Tuning a minibinder against an amidohydrolase-related protein

The target is an amidohydrolase-related domain-containing protein. The site of interest is made of several helices and the loops beside them, a surface that mixes nonpolar side chains with acidic and basic ones.

Target sequence: MPTPAVPTPAANAPAVHTPTVDVHAHVLLPEVEALVAGLPGHAGAREMDARRIGPAALAVNGPMVRDRVPRMTDVALRLAAMDTQGVDVQLVSPSPSHYHYWTDEDTAEKLYRLANEAVAAHCSAAPERLRGLGLVPLQHPEQAVRALDHALEQGLAGVEISSHAPDRELSDPAYESFWTRAGETGAIIFLHPFGCTLDERLDQWYLSNTVGQPTENAVALSHLIFSGVLDRHPRLRLIAAHGGGYLPTHIGRSDHAWSARSDAGAGCAHPPSSYLKRLYFDSLVHDRHVLRELIRAAGADRVLLGSDFPFDMGTEDPVGALRAARLTDSDFHAVRGGNAAALLRKD

The starting binder is a largely helical chain of 90 residues: MDFNFSLDGDSIMLLVIMLYEVGYQEFKEYKEENGIDDDDVAAVKEFGKRFREAGKRAVAIEEEKQKEGKDVNIEEFMEIFREELKKLRK

The two are predicted to dock like this:
Amino acid sequence: MPTPAVPTPAANAPAVHTPTVDVHAHVLLPEVEALVAGLPGHAGAREMDARRIGPAALAVNGPMVRDRVPRMTDVALRLAAMDTQGVDVQLVSPSPSHYHYWTDEDTAEKLYRLANEAVAAHCSAAPERLRGLGLVPLQHPEQAVRALDHALEQGLAGVEISSHAPDRELSDPAYESFWTRAGETGAIIFLHPFGCTLDERLDQWYLSNTVGQPTENAVALSHLIFSGVLDRHPRLRLIAAHGGGYLPTHIGRSDHAWSARSDAGAGCAHPPSSYLKRLYFDSLVHDRHVLRELIRAAGADRVLLGSDFPFDMGTEDPVGALRAARLTDSDFHAVRGGNAAALLRKD
Amino acid sequence: MDFNFSLDGDSIMLLVIMLYEVGYQEFKEYKEENGIDDDDVAAVKEFGKRFREAGKRAVAIEEEKQKEGKDVNIEEFMEIFREELKKLRK
């Protein structure tokens, strides 16, 4: 009889399988919207969002709206949809529409407390199936540090942030204490854009989503890399939505600029592509070849299953989408849930 | 509104905001009737509960109509949602 091959890490483990973990799933928070409705600035913020998205993309189909909104607010409906998808655990984050980075510090204080408590309450109804991410007021850097602590006090795994605040990029020195606190606590930071400053250039054919969101990811990640934030904060646990957008597939241009130009090369110690191995990315790229390239560039241990539940630009079958990439068994199980389970176990 | 378009991530979020406009008007009336301040956190949390319950009821009504072979467009769904939200006012 041949000697058994060295078993995989789980060969002799108890009968508990590695869970399927979806790190990109949204929760809707009606109380946040009720708080901000009618305040000065709310109408202007909504008008800006509508201009950026455009009237054609605002069109919706009634059955899809009816089916999807309750899954974002009702735990039992969410769990039923997860069971259908074969997803054991969701890491839920607020809809990015709840950011409201136009609010002043007094409103933002009420907002992040409401949001973080509501996410925690939603997840506590099924604590073995749901983990949560809170919000921070990125437009108020010092307050964002306190909001991060509040989210963790509520039992959340971390927080969701946009690609930038209205007048600040993520490279702004005002965020150094936020990055320090995130690194000290091990909090997960989920980077998920909302809107795109290309404005009405993207108001046709849903370009605000297909071009705008990947572009915002590329800009935000480039700020974090080239400014040296990732050098100064090596313990950051940052997940980039949508596979990091356009940056991973075009990172070679960033490397070239870094080596060829002093204005690009001065801020970070290593070639930009090396920092892909320091970040996490969800798998939601809608192309098996792009997913395989992301895994090659970042490492299989850096890619996390994401669905954008429950939205139509996501996937109704995230495990099937991953399987279509024809990964090795080891990589498949790591991306399906092993990497996220390890990330969520911190401590 | 004539909704002949597909849902997407950002468009769904804006449509959800439109559904909040309907719910916000009911909440505004509730606040005025009871003398509740605009930034009253307890009232805002109560609105969140009513919104979730009204949504659940509206889906159940829509499902019942589908079993009868009736389609419900977005305008009809929003009206069902508004009526259920009104019922929860008391």

All structures and outcomes here come from a model's assessment of the interface, and none is measured. Each candidate is built on the best design so far, the incumbent, and compared with it.

The first candidate is L14I/Y20E/K45H, in the binder's first and second helices. The model cannot place the starting design reliably, so the old residues have no contacts to describe. The candidate comes out behind in the prediction. It has no settled position either, which leaves the loss unexplained.

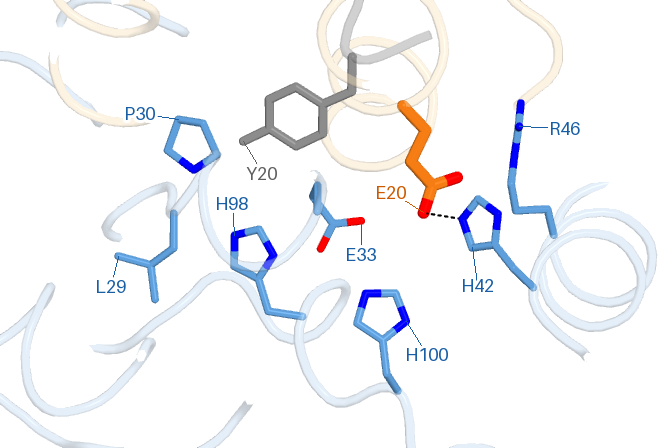
Y20E, with the old side chain in gray, the new one in orange and target residues, including Glu33, Arg46 and His98, in blue. Only one of the repeated predictions is pictured each time, with dashes for its possible hydrogen bonds; some don't hold up in repeat predictions, and the text doesn't count them.

F5M/L15M/R52W alters the opening loop and the first two helices of the same unplaced binder. The modelled interface deteriorates. There is still no dependable docking, and no one mutation can be blamed.

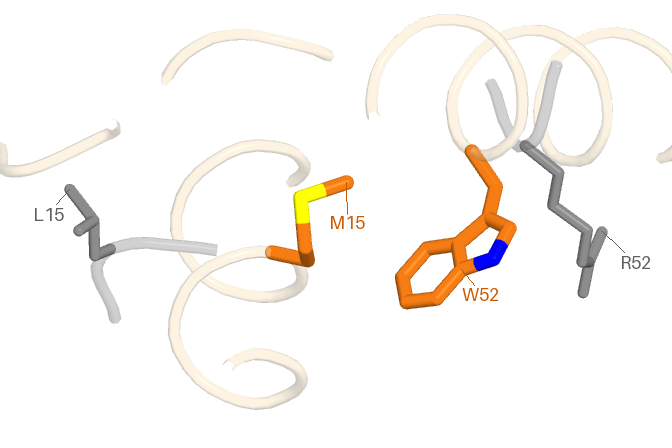
The binder side chains changed by R52W and L15M.

L7V/Y24Q/K56L shortens a loop leucine, removes a ring from the first helix and takes a charge off the second. By the model, this candidate is less likely to bind. Its placement remains uncertain, and the starting design stays the incumbent.

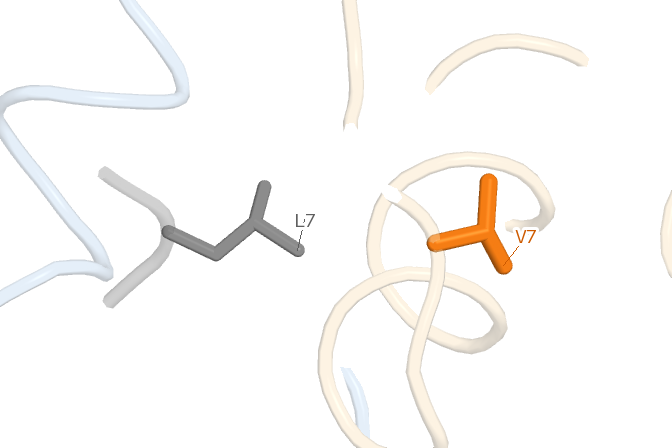
The old and new binder side chains at L7V.

N73Y puts an aromatic ring in the loop before the binder's third helix, where Asn73 has no assignable partner. The modelled interface improves, and this becomes the incumbent. The binder now has a position from which contacts can be read, yet Tyr73 itself makes no consistent contact with the target, so its benefit may be indirect.

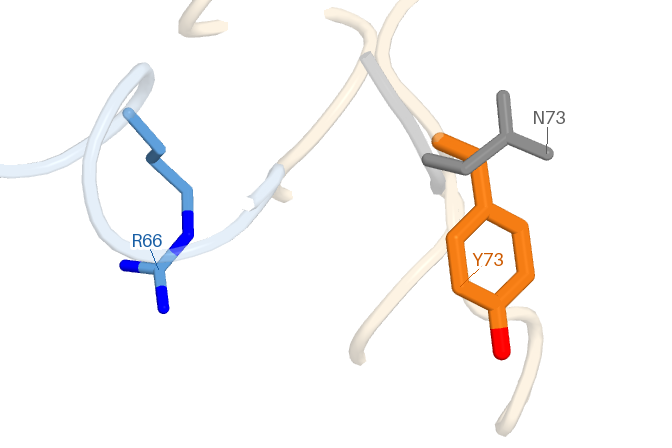
N73Y, shown with target Arg66.

Next is D8T/F47W/E62Q. Binder Asp8, in the opening loop, has no regular partner; on the second helix, Phe47 rests on target Ala34 and Glu62 forms a salt bridge with target Arg66. The prediction is about level, and the mutations are not kept. The binder shifts: Thr8 grazes target Val60, Trp47 only brushes target Ala34, and Gln62 lies against target Met64. Binder Val41 also reaches target Leu114, and binder Tyr73 meets target Gly62 and Pro63. The new packing may offset the lost salt bridge.

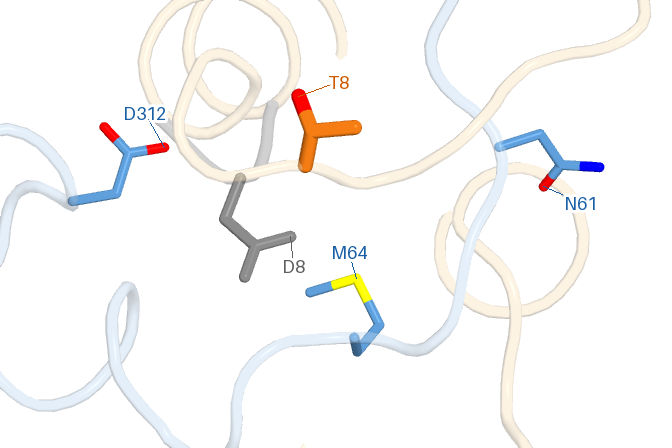
D8T, shown with target Asn61, Met64 and Asp312.

F3L replaces binder Phe3, a loop residue with no lasting hold on the target. The candidate falls behind in the prediction. The model can no longer dock it with confidence, which the contacts do not explain.

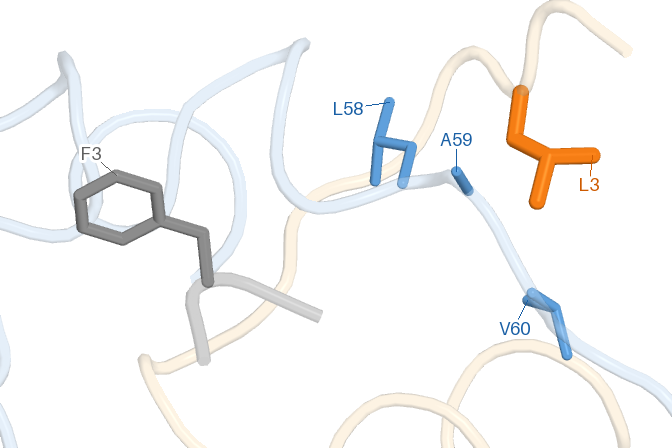
F3L, shown with target Leu58, Ala59 and Val60.

Y24K changes a tyrosine on the binder's first helix that lies against target Ala37. The modelled interface deteriorates sharply, and the binder loses its defined position. A broad ring can cover an alanine's methyl group, and a flexible, charged lysine is probably a poor substitute.

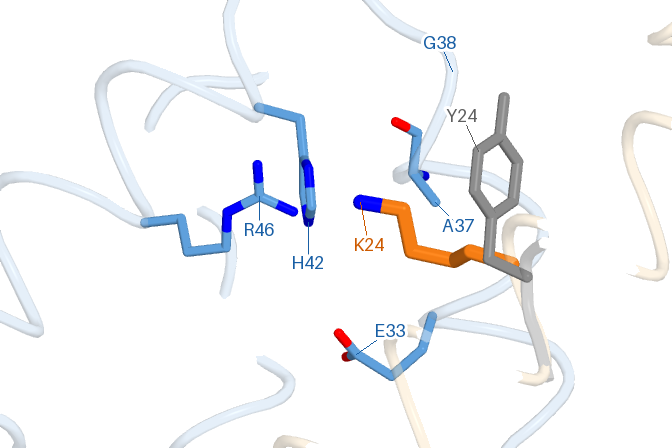
Y24K, with target residues including Glu33, Ala37 and Arg46.

G55L adds a side chain to the binder's second helix, where Gly55 makes no regular target contact. This candidate comes out far ahead in the prediction, and G55L joins N73Y in the incumbent. Leu55 settles against target Pro70 and Thr73. Elsewhere, binder Val41 gains target Leu114 while binder Leu19 leaves target Val69. The leucine likely fills an empty space with nonpolar surface, and it may also steady the helix, since leucine favors helices much more than glycine does.

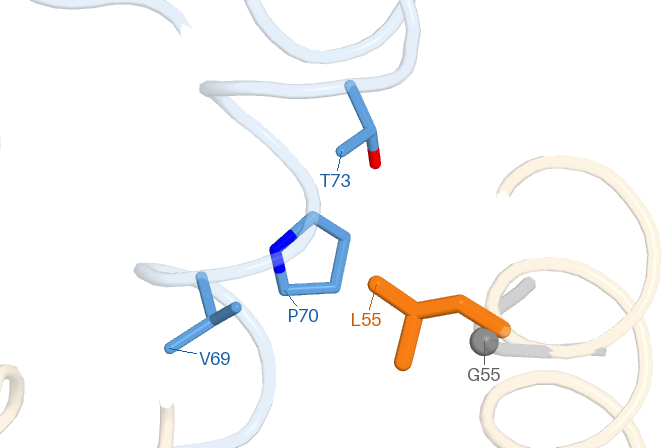
G55L, shown with target Val69, Pro70 and Thr73.

S6K lengthens and charges a binder loop residue that lightly touches target Leu58 and Ala59. The model finds it much less likely to bind. Lys6 has no stable partner, and binder Leu14 comes off target Val60, although binder Leu15, Val72 and Phe77 pick up contacts with target Arg66. Perhaps lysine fits poorly beside this nonpolar patch and displaces the loop.

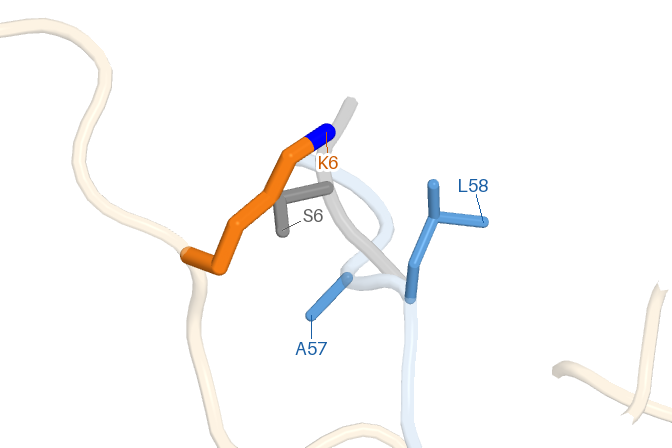
S6K, shown with target Ala57 and Leu58.

I12V trims a carbon from binder Ile12, which projects from the first helix onto target Arg68, Phe311 and Asp312. The modelled interface is essentially unchanged, so the incumbent stays. Val12 gives up Asp312 but keeps the other partners. Binder Leu15 and the Val72 backbone engage target Arg66, and binder Tyr20 meets target Pro30. A smaller branched side chain apparently preserves the packing that matters.

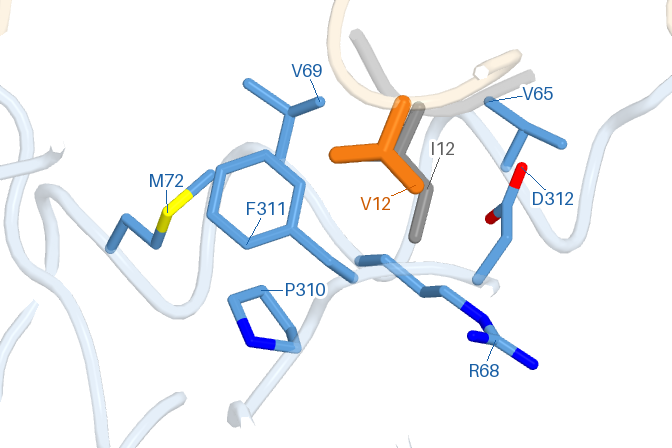
I12V, with target residues including Arg68, Phe311 and Asp312.

R52V acts on the binder's second helix, where Arg52 lies along target Pro30 and Thr73 and pairs with target Glu31. The candidate lands far behind in the prediction. Val52 retains only Thr73, and binder Leu14 loses target Val60. Arginine seems to do two jobs, packing with its long stem and forming a salt bridge with its tip, and valine has neither the reach nor the charge.

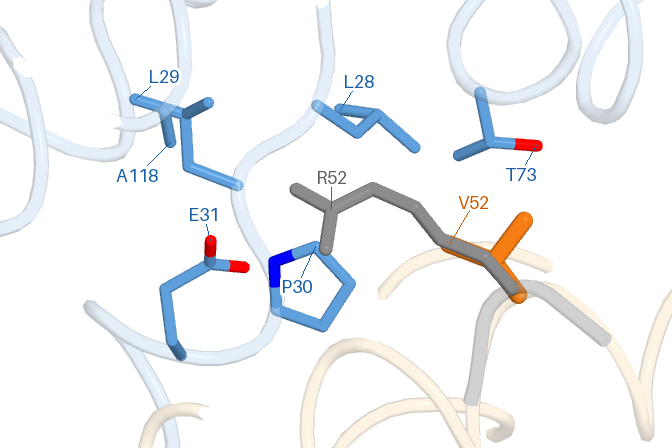
R52V, with target residues including Pro30, Glu31 and Thr73.

F3L/L7D/I17R changes the opening loop and first helix. Binder Leu7 skims target Ala59, Val60 and Asn61, while binder Phe3 and Ile17 have no steady partners. The modelled interface improves, and all three mutations are carried forward. Leu3 now rests on target Ala59, Asp7 makes no lasting contact, and Arg17 sits near target Arg46, a pairing that should repel. Binder Phe5, Ser11 and Leu15 gain target Asn61, Val60 and Arg66, respectively. The loop may be seated better, but no single mutation can take the credit, and F3L alone fared worse on an earlier incumbent.

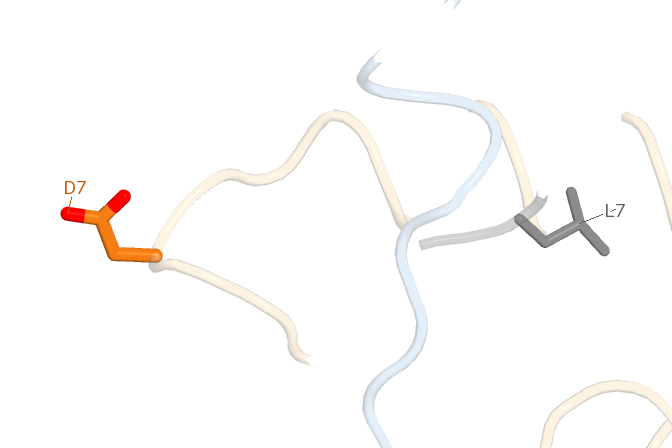
The old and new binder side chains at L7D.

R17H/V41N/R52G replaces the binder arginine near target Arg46, the valine lying on target Lys110 and Leu114, and the arginine that holds target Pro30, Glu31 and Thr73. Binding becomes far less likely by the model, which finds no reliable placement. Losing binder Arg52 is a plausible cause, given R52V, but the other mutations may contribute.

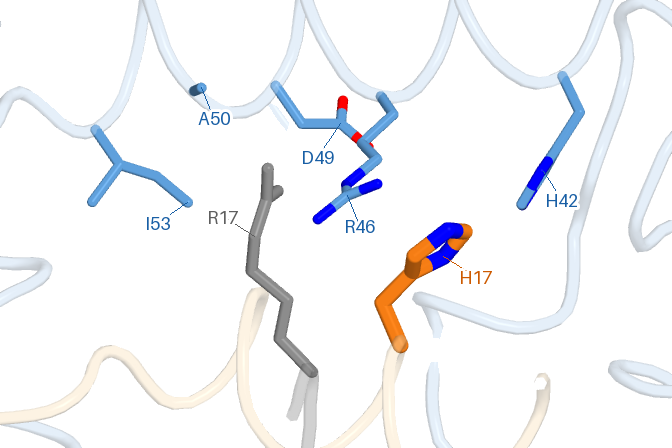
R17H, with target residues including Arg46, Asp49 and Ile53.

V16A shrinks a residue of the binder's first helix that sits against target Leu28 and Val69. The prediction hardly moves, and the incumbent stands. Ala16 only just reaches those partners. Binder Phe5 and Ser11 let go of target Asn61 and Val60, and binder Tyr20 loses its hydrogen bond to target His98. These contacts may count for little, or alanine's helical preference may compensate.

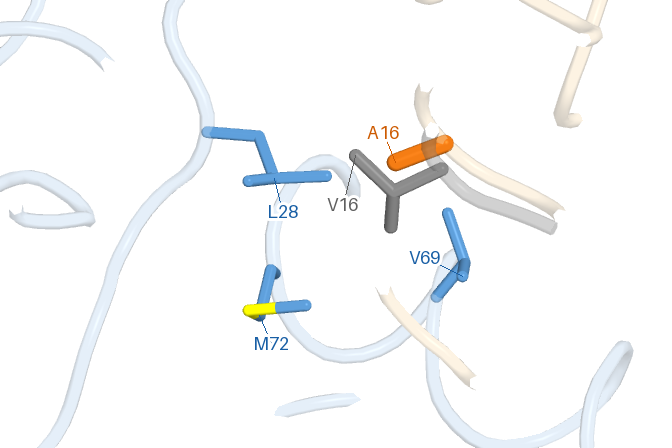
V16A, shown with target Leu28, Val69 and Met72.

D10E extends binder Asp10, at the start of the first helix and close to the similarly negative target Asp312. It comes out about even in the prediction and is not adopted. Glu10 makes glancing contact with Asp312, while binder Phe5 and Ser11 lose their contacts with target Asn61 and Val60. Since the charge is retained, this says little about whether removing it would help.

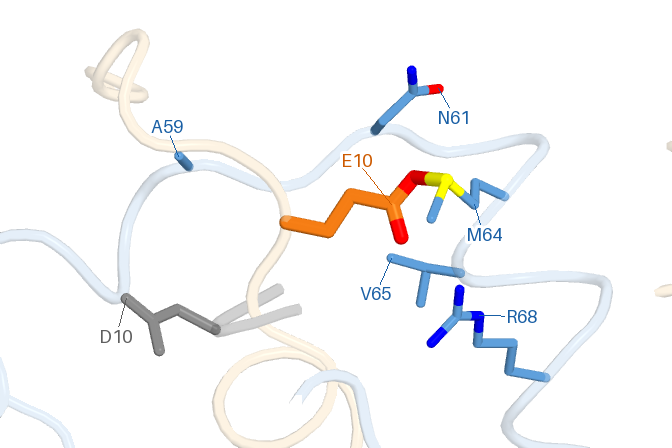
D10E, with target residues including Asn61, Val65 and Arg68.

I12F/G48E/V59E touches the first two helices. Binder Ile12 lies on target Arg68 and Phe311, binder Gly48 grazes target Pro30 and Glu31, and binder Val59 rests on target Pro70. The modelled interface deteriorates severely, leaving no trustworthy placement. The new ring may be too bulky, binder Glu48 may be repelled by target Glu31, and binder Glu59 may put charge against a nonpolar surface, but these effects cannot be separated.

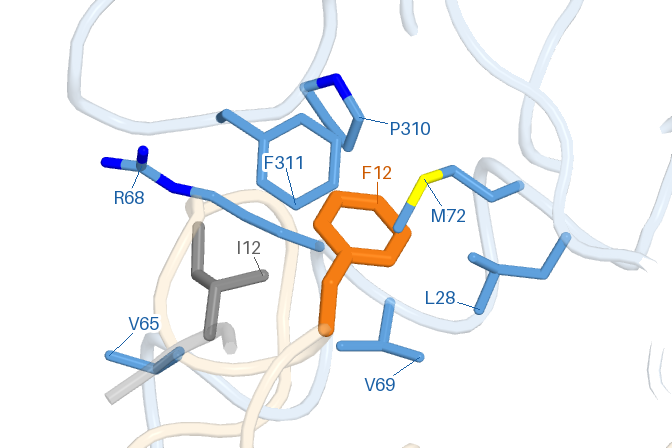
I12F, with target residues including Arg68, Val69 and Phe311.

F5L removes the ring of binder Phe5, which lies across the target loop at Val60, Asn61 and Gly62. By the model, the candidate is about as likely to bind as the incumbent, which stays. Leu5 has no persistent contact, and binder Ser11 leaves target Val60, suggesting that this loop packing contributes little.

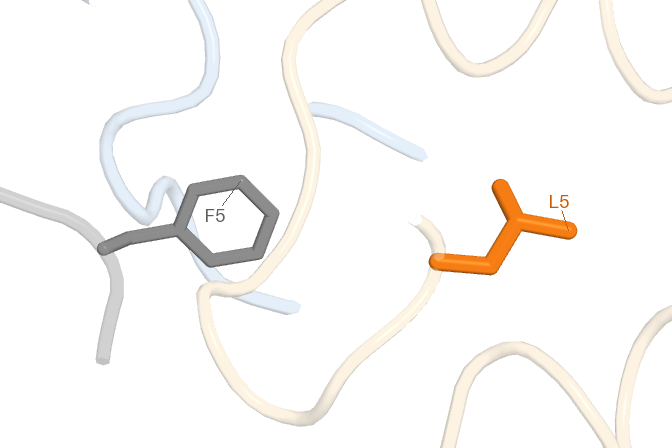
The old and new binder side chains at F5L.

The best design overall is F3L/L7D/I17R/G55L/N73Y, far ahead of the start in the prediction and with a confidently modelled interface: MDLNFSDDGDSIMLLVRMLYEVGYQEFKEYKEENGIDDDDVAAVKEFGKRFREALKRAVAIEEEKQKEGKDVYIEEFMEIFREELKKLRK

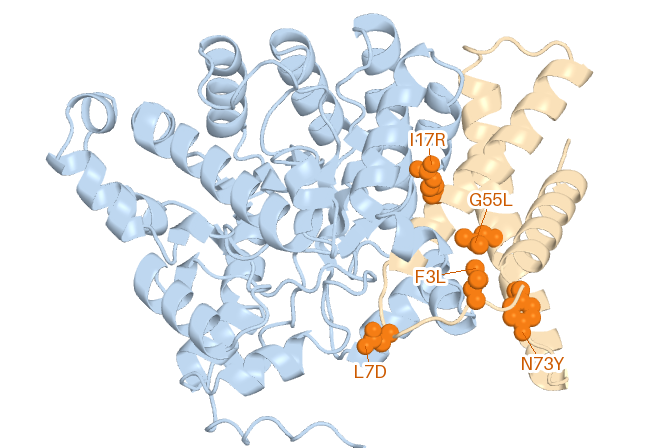
The final complex, with the target in pale blue, the binder in pale orange and side chains that differ from the start as orange spheres.

The predictions favor a binder that lays its first two helices against this target. The clearest preferences are a leucine at binder position 55 against target Pro70, an arginine at 52 that crosses target Pro30 and Thr73 and pairs with target Glu31, and a tyrosine at 24 over target Ala37. Binder position 12 accepts isoleucine or valine against target Arg68 and Phe311, and tyrosine at 73 helps without an evident contact. The final model also has binder Val41 on target Leu114, binder Val59 on target Pro70, and salt bridges to target Arg46, Arg66, Asp74, Lys110 and Glu117, none of them tested alone.

Modest changes at binder positions 5, 10 and 16 make little predicted difference. The model disfavors lysine at 6 or 24, a short, uncharged residue at 52, and the combination of a bulky ring at 12 with acids at 48 and 59.